# A nanobody against a RusA family endodeoxyribonuclease

The target was the RusA family crossover junction endodeoxyribonuclease from Clostridioides mangenotii.

Target sequence: MKVEFTIPGECVSKDRPRFNNGHARTTDKTRYFEQSIKYLYGKRHYFEGLIIVSIDIYSKKPKNPSYIRPTKKDIDNMVKAVLDGLNGKAFKDDRYICELHASKHYSNDPRVEVTIEDLI

Starting nanobody, numbered sequentially along the chain: QVQLQESGGGLVQPGGSLRLSCAASGSVSNIALYGWYRQAPGKQREQVATIIRDGATNYADSVKGRFTISRDNAKNTVYLQMNSLKPEDTAVYYCNAVEATPGTHNRSSWGQGTQVTVSS

Co-folded model of the target and the binder:
Amino acid sequence: MKVEFTIPGECVSKDRPRFNNGHARTTDKTRYFEQSIKYLYGKRHYFEGLIIVSIDIYSKKPKNPSYIRPTKKDIDNMVKAVLDGLNGKAFKDDRYICELHASKHYSNDPRVEVTIEDLI
Amino acid sequence: QVQLQESGGGLVQPGGSLRLSCAASGSVSNIALYGWYRQAPGKQREQVATIIRDGATNYADSVKGRFTISRDNAKNTVYLQMNSLKPEDTAVYYCNAVEATPGTHNRSSWGQGTQVTVSS
Repeated sequence: MKVEFTIPGECVSKDRPRFNNGHARTTDKTRYFEQSIKYLYGKRHYFEGLIIVSIDIYSKKPKNPSYIRPTKKDIDNMVKAVLDGLNGKAFKDDRYICELHASKHYSNDPRVEVTIEDLI
Repeated sequence: QVQLQESGGGLVQPGGSLRLSCAASGSVSNIALYGWYRQAPGKQREQVATIIRDGATNYADSVKGRFTISRDNAKNTVYLQMNSLKPEDTAVYYCNAVEATPGTHNRSSWGQGTQVTVSS
């Protein structure tokens, strides 16, 4: 089984929790992004086994980019936000992801393209 | 398909308030989120506020604390309460709905817009 799914808009970056005030917090923007993914995924297939996931992230190009690809946000933190949004909705748990591919790009159409596929 | 109709725009003095309404009809059961966007003359359309099915909201920094998005599920209507209005809020305001459709892309529907003018 294979699902191709596009999340419209700019991707967020899920920062590692800070302990400076003795509290760990997910920002309101991150919570919103993750919850929006669950509702946008809707009634698409639920994967019950080992899976392969690809995440291609498209960010708005600034007027004077220093590089041909985005560098402002760490790709692992962006992937974490996407996977946390899909977790429990598209699959039971990220532990069943046996292959993960991710990329960052500029585009005039900011979005996240997700592919989820059964291993077998 | 979803049809959207905005209302409630008009002329208001700085510091005043307006409430916009967006009535949704058609296949409304699959709407994952609603949004309000605005476009001033000569500028790109910008996101103002969004609300997802469970009631979580997101705001542009320029309107946070002044504008409130809300919805009435029984009436399939989304509201934008705009307080402390400024001349820079002058724009055509558009309602948007995104459906949780099973293809690669979710279907997005837009209203025709309602003019808001903030002027002395």

All structures and binding effects here were computed, and none should be taken as an experimental finding.

## CDR2, CDR3 and the target helix

The first mutant combined T57I in CDR2 with N106D in CDR3, and its predicted hold on the target was far looser than that of the starting design. Binder T57 had only grazed target Y32, whereas N106 had hydrogen-bonded to target R44 and the backbone of L40. The mutant could not be placed with confidence. Aspartate lacks asparagine's ability to donate a side-chain hydrogen bond, which may have mattered, but the two substitutions were not tested apart.

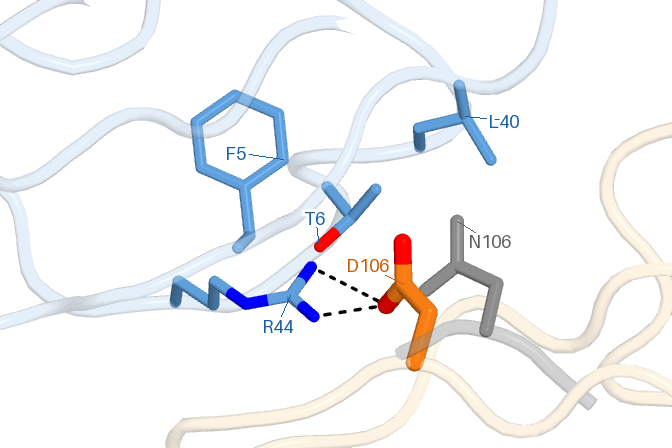
N106D near target F5, T6, L40 and R44, with the old side chain in gray, the new one in orange and target residues in blue. Throughout, dashed lines are the polar contacts of just the one model drawn; some don't hold up in repeat predictions, and the text doesn't count them.

R53P, in CDR2, made for a better predicted binder and was carried forward. Proline lay against target Y39, as the arginine had. Binder A56 gained contact with target Y32, while T104 and H105 in CDR3 lost their contacts with target T6. A proline ring sits well against an aromatic ring and restricts the backbone, so it may have steadied CDR2 against the helix.

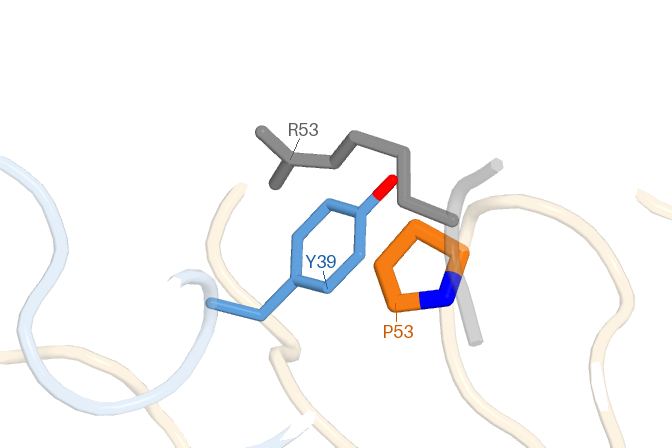
R53P beside target Y39.

Predicted affinity after I52P, one residue earlier, was greatly reduced relative to the best design so far. The binder's isoleucine had reached four residues of the target helix, Y32, Q35, S36 and Y39, and with proline there was no reliable pose. Proline probably could not cover the same surface, and it may also have distorted the loop.

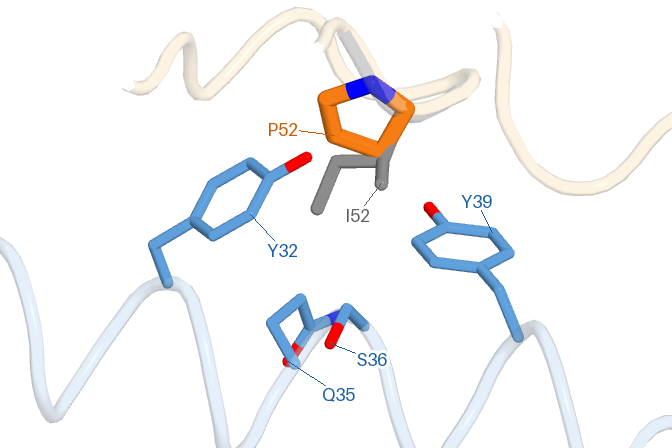
I52P, laid onto the earlier design's pose, with target Y32, Q35, S36 and Y39.

For A32F in CDR1 together with T101Q in CDR3, modelled binding went down sharply. The phenylalanine kept the alanine's contacts with target Y39 and L40 and also reached P8. The glutamine merely brushed target R44, to which T101 had made a backbone hydrogen bond. Binder N106 gained a hydrogen bond to the target's T6 backbone, but A56 left target Y32, V98 left target L40, and framework Q44 lost its hydrogen bond to target N108. The large ring may have wedged the surfaces apart, though T101Q could equally have contributed.

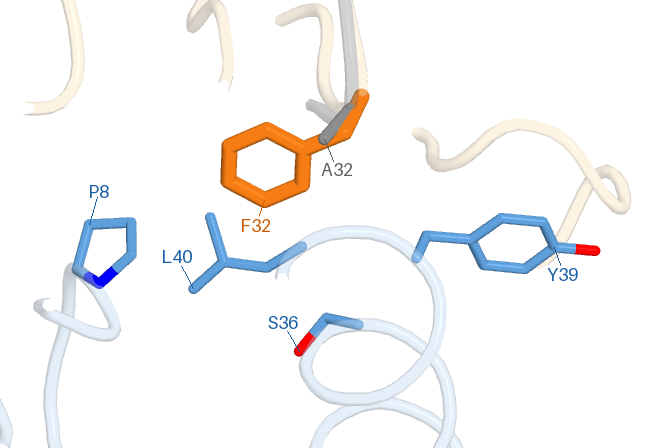
A32F among target P8, S36, Y39 and L40.

When I52Y was tried, binding dropped in the model. The tyrosine touched target Q35, S36 and Y39 and hydrogen-bonded to S36, but gave up the isoleucine's contact with Y32, and the pose shifted. Target Y32 now made a hydrogen bond with binder Y37 and rested against Q47 and T50, having lost its hydrogen bond to T50 and its contact with A56. The bond from binder Q44 to target N108 also went. The nanobody seemed to have moved to accommodate the ring, at a cost that the new hydrogen bonds did not repay.

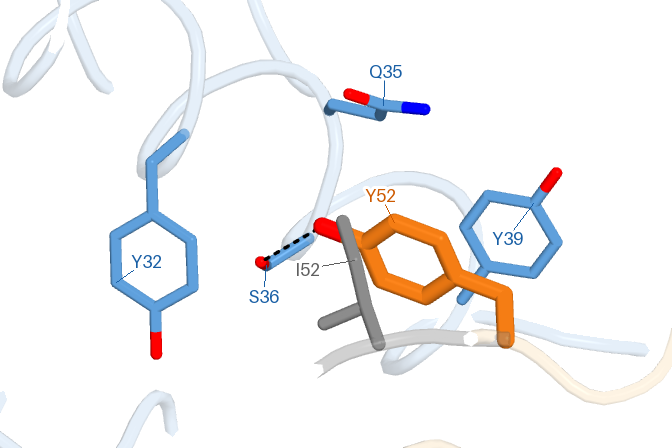
I52Y with target Y32, Q35, S36 and Y39.

## CDR3 near target E4 and R44

With A56S in CDR2 and T104G in CDR3 in place, predicted binding rose, and this mutant became the best design so far. The serine sat against target Y32 much as the alanine had. Binder T104 had been in marginal contact with E4 and F5 on a target strand, whereas the glycine made a backbone hydrogen bond to target R44. Glycine allows backbone angles that threonine disfavors, which could explain the new bond, but the gain belonged to the pair.

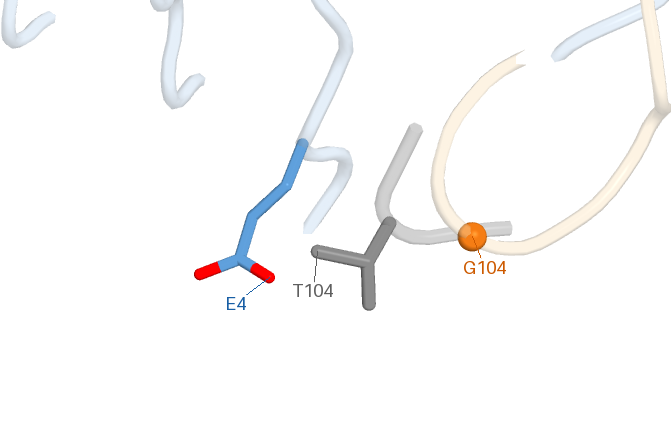
T104G near target E4.

Judged against that design, the H105N mutant's predicted hold was neither appreciably firmer nor looser, and the histidine stayed. It had rested on target E4, while the smaller asparagine only skimmed E4 and R44. This contact with the strand apparently contributed little.

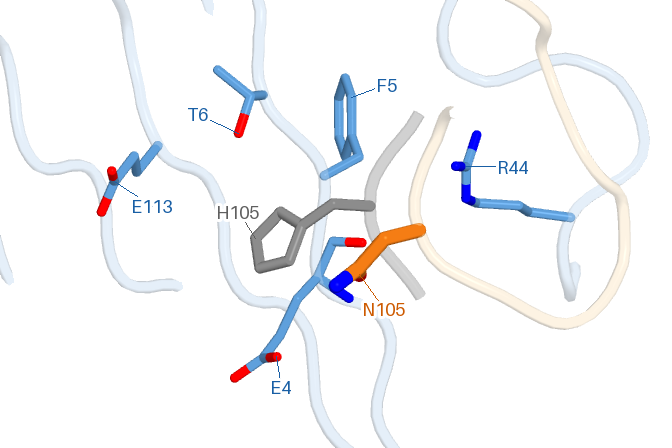
H105N with target E4, F5, T6, R44 and E113.

## CDR2 around target Y39

P53E made for a far worse predicted binder. The glutamate still lay against target Y39, so the contacts did not account for the loss. Both long, charged residues seen at this binder position, arginine and glutamate, fared worse than proline, suggesting that a compact, rigid, nonpolar residue suited it.

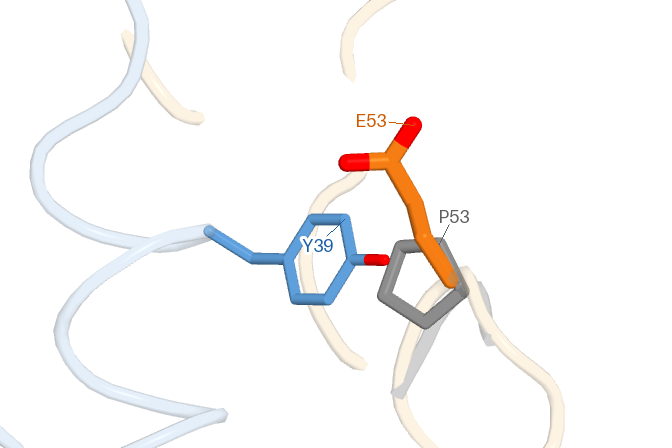
P53E beside target Y39.

Computed affinity after I52F was greatly reduced. In place of the isoleucine's contacts with target Y32, Q35, S36 and Y39, there was no dependable pose at all. Phenylalanine is amply hydrophobic, so the difficulty was probably its size and flat shape, as with tyrosine.

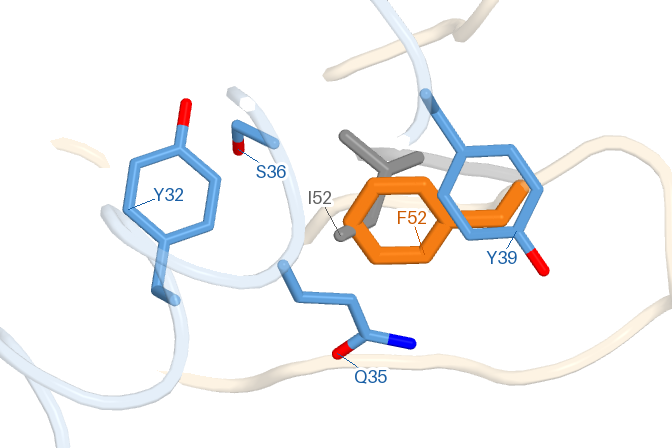
I52F with target Y32, Q35, S36 and Y39.

For I52S, too, predicted binding went down steeply, and the complex could not be modelled with confidence. A small polar side chain would leave much of the same helical patch uncovered. With both larger and smaller residues doing worse, the site appeared to need a close match to isoleucine's branched aliphatic shape.

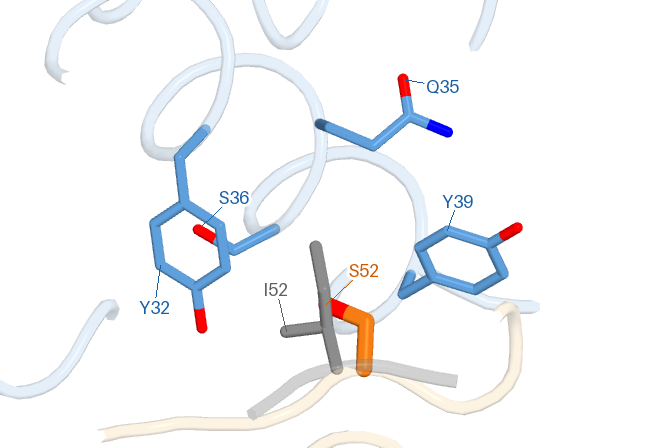
I52S with target Y32, Q35, S36 and Y39.

## CDR1 and the neighboring loops

When L33M in CDR1 was tried with T101R in CDR3, binding rose in the model, and both substitutions were kept. Binder L33 had by then been resting on target P8, and the methionine instead made light contact with P8, Y32, S36 and L40. The arginine only grazed target R44, without the backbone hydrogen bond that T101 had made. These contacts offered no clear explanation. Flexible methionine may have adapted better to the space between the target's strand and helix, but neither substitution was tested alone.

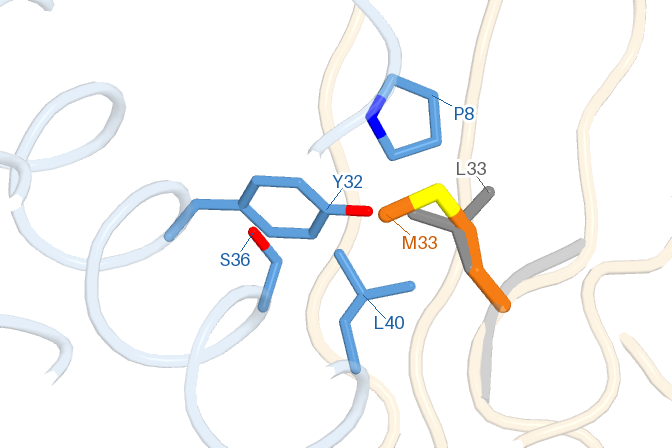
L33M among target P8, Y32, S36 and L40.

With I52T and D54L in place in CDR2, predicted binding fell far below that of the best design so far. Binder I52 had covered its usual four helix residues, while D54 had lain against target Y39 and made a backbone hydrogen bond to it. No trustworthy pose remained. Threonine is branched like isoleucine but shorter and polar, so the loss fitted the other results at position 52, although the leucine may have added to it.

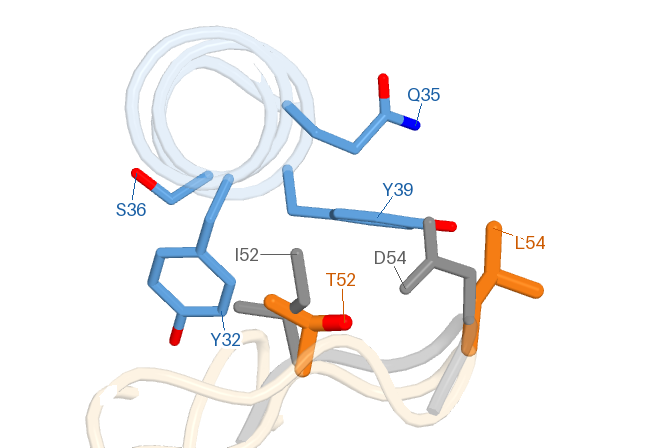
D54L and I52T, laid onto the earlier design's pose, with target Y32, Q35, S36 and Y39.

The mutant pairing M33E with D54N had a far looser predicted hold on the target. It too lacked a reliable pose, so nothing could be said of what replaced binder M33's light contacts or D54's grip on target Y39. Putting a carboxylate near target P8 and L40 would plausibly be costly, since it must shed water with no positive partner there. A share for the milder change to asparagine could not be excluded.

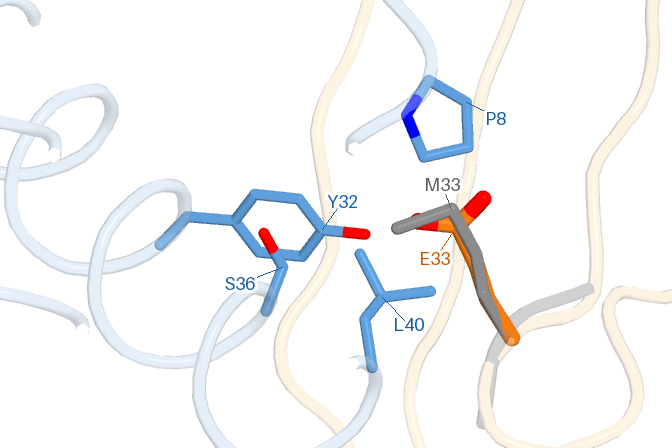
M33E, laid onto the earlier design's pose, with target P8, Y32, S36 and L40.

A32W in CDR1 with N106Y in CDR3 made for a much worse binder in the prediction, again with no convincing placement. Binder A32 had fitted against target Y39 and L40, and N106 had hydrogen-bonded to target R44 and the L40 backbone. Either aromatic ring could have crowded the area around L40, and tyrosine was unlikely to reproduce the short amide's bonding geometry.

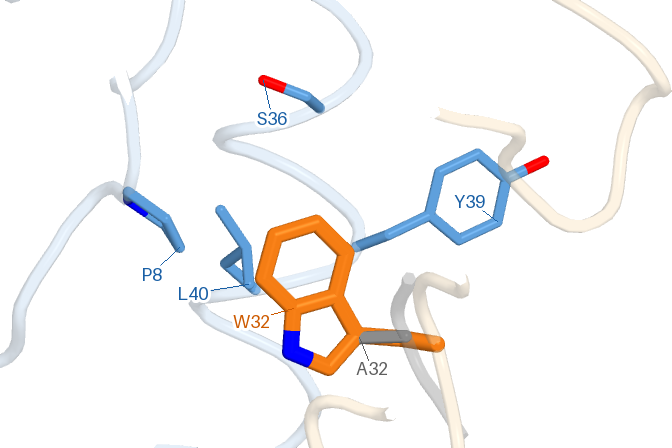
A32W, laid onto the earlier design's pose, with target P8, S36, Y39 and L40.

## The flanks of CDR2 and CDR3

Predicted affinity after S56T and Y59K, both in CDR2, was essentially unchanged, and the pair was not adopted. The threonine touched target Y32 more lightly than the serine had. Binder residue 59 kept its backbone hydrogen bond to target K29, an interaction that presumably depended little on the side chain.

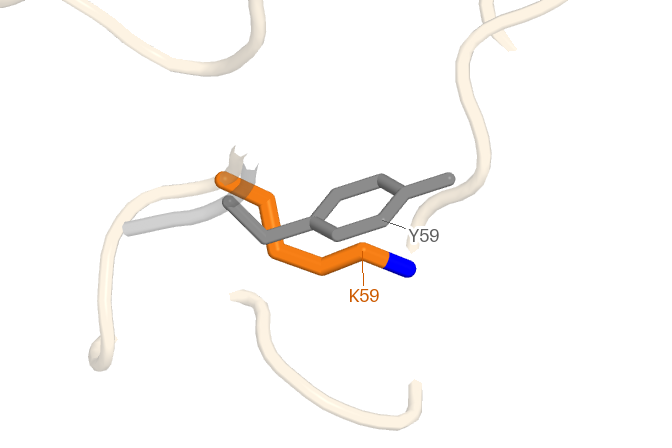
Y59K, with no target residue close enough to be drawn.

For P102K in CDR3, modelled binding stayed about where it was, so the proline was retained. It had been at the fringe of target K43 and R44, and the lysine made fuller contact with K43. Any benefit from that contact may have been offset by bringing like charges together.

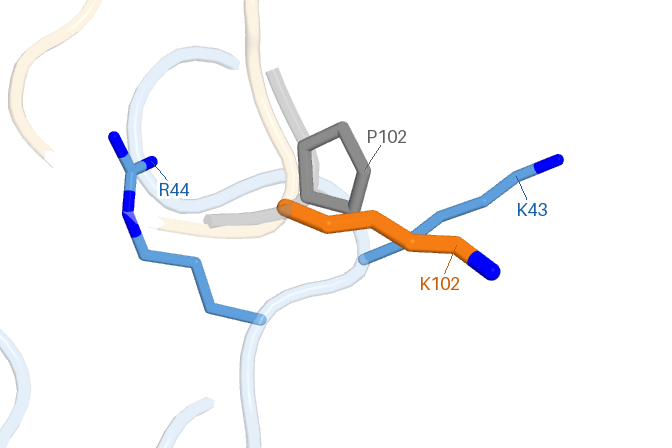
P102K near target K43 and R44.

When V98P was tried in CDR3, binding dropped in the model. Proline touched target L40 as the valine had, but binder N106 lost its hydrogen bond to the L40 backbone. New hydrogen bonds linked binder N106 to the target's T6 backbone, H105 to target E4, and the T50 backbone to target Y32. Proline may have redirected CDR3 toward the strand, where the new bonds did not compensate.

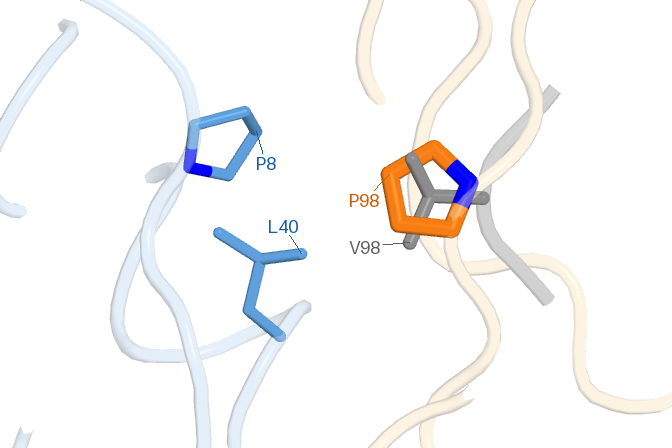
V98P with target P8 and L40.

With Y59T in place in CDR2, predicted binding stayed roughly level, and the substitution was not kept. The backbone hydrogen bond to target K29 survived, and binder T50 and I51 gained backbone hydrogen bonds to target Y32 without evident benefit. As with lysine, the side chain at position 59 seemed to matter little.

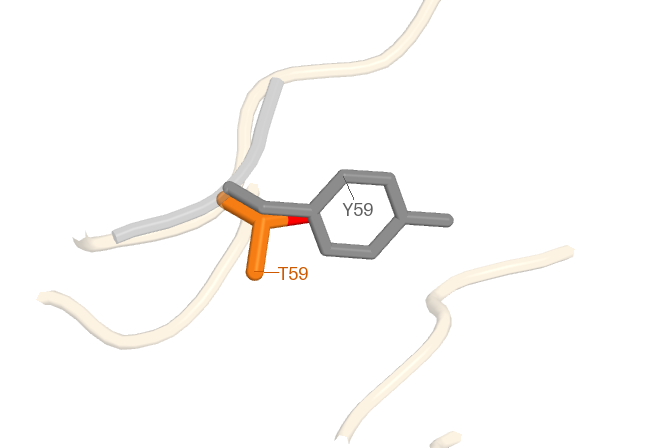
Y59T, with no target residue close enough to be drawn.

## What the target wants from a binder

The best design overall carried L33M, R53P, A56S, T101R and T104G. It was predicted to bind far better than the starting nanobody, and its interface was modelled with confidence.

Final sequence: QVQLQESGGGLVQPGGSLRLSCAASGSVSNIAMYGWYRQAPGKQREQVATIIPDGSTNYADSVKGRFTISRDNAKNTVYLQMNSLKPEDTAVYYCNAVEARPGGHNRSSWGQGTQVTVSS

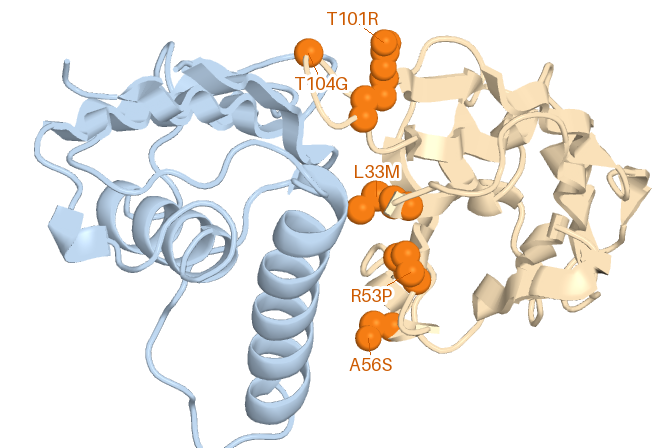
The whole final complex, with the target in pale blue, the binder in pale orange and the side chains that differ from the start as orange spheres.

The predictions favored a binder whose CDR2 closely followed the target helix from K29 to Y39. At its center was binder I52, spanning target Y32, Q35, S36 and Y39, and no replacement tried there matched it. Target Y39 was best served by proline at binder position 53, with D54 alongside. Binder T50 hydrogen-bonded to target Y32, S56 and N58 lay against that ring, and N58 and the backbone of residue 59 hydrogen-bonded to target K29.

Around target L40, the favored design had a small residue at binder position 32, valine at 98 and methionine at 33. Binder N106 and the G104 backbone hydrogen-bonded to target R44, N106 also held the L40 backbone, and framework Q44 reached target N108. The preferences at binder positions 32, 33, 54, 56, 101, 104 and 106 were less certain, because they rested on paired substitutions. Positions 59, 102 and 105 tolerated the changes tried.

The predictions argued against aromatic, small polar or proline residues at binder position 52, charged residues at 53 and proline at 98. More tentatively, they disfavored bulk at 32, negative charge at 33 and replacing N106. Extra hydrogen bonds alone did not mark a better design, and the models favored keeping the close fit to the helix and the bonds at its end.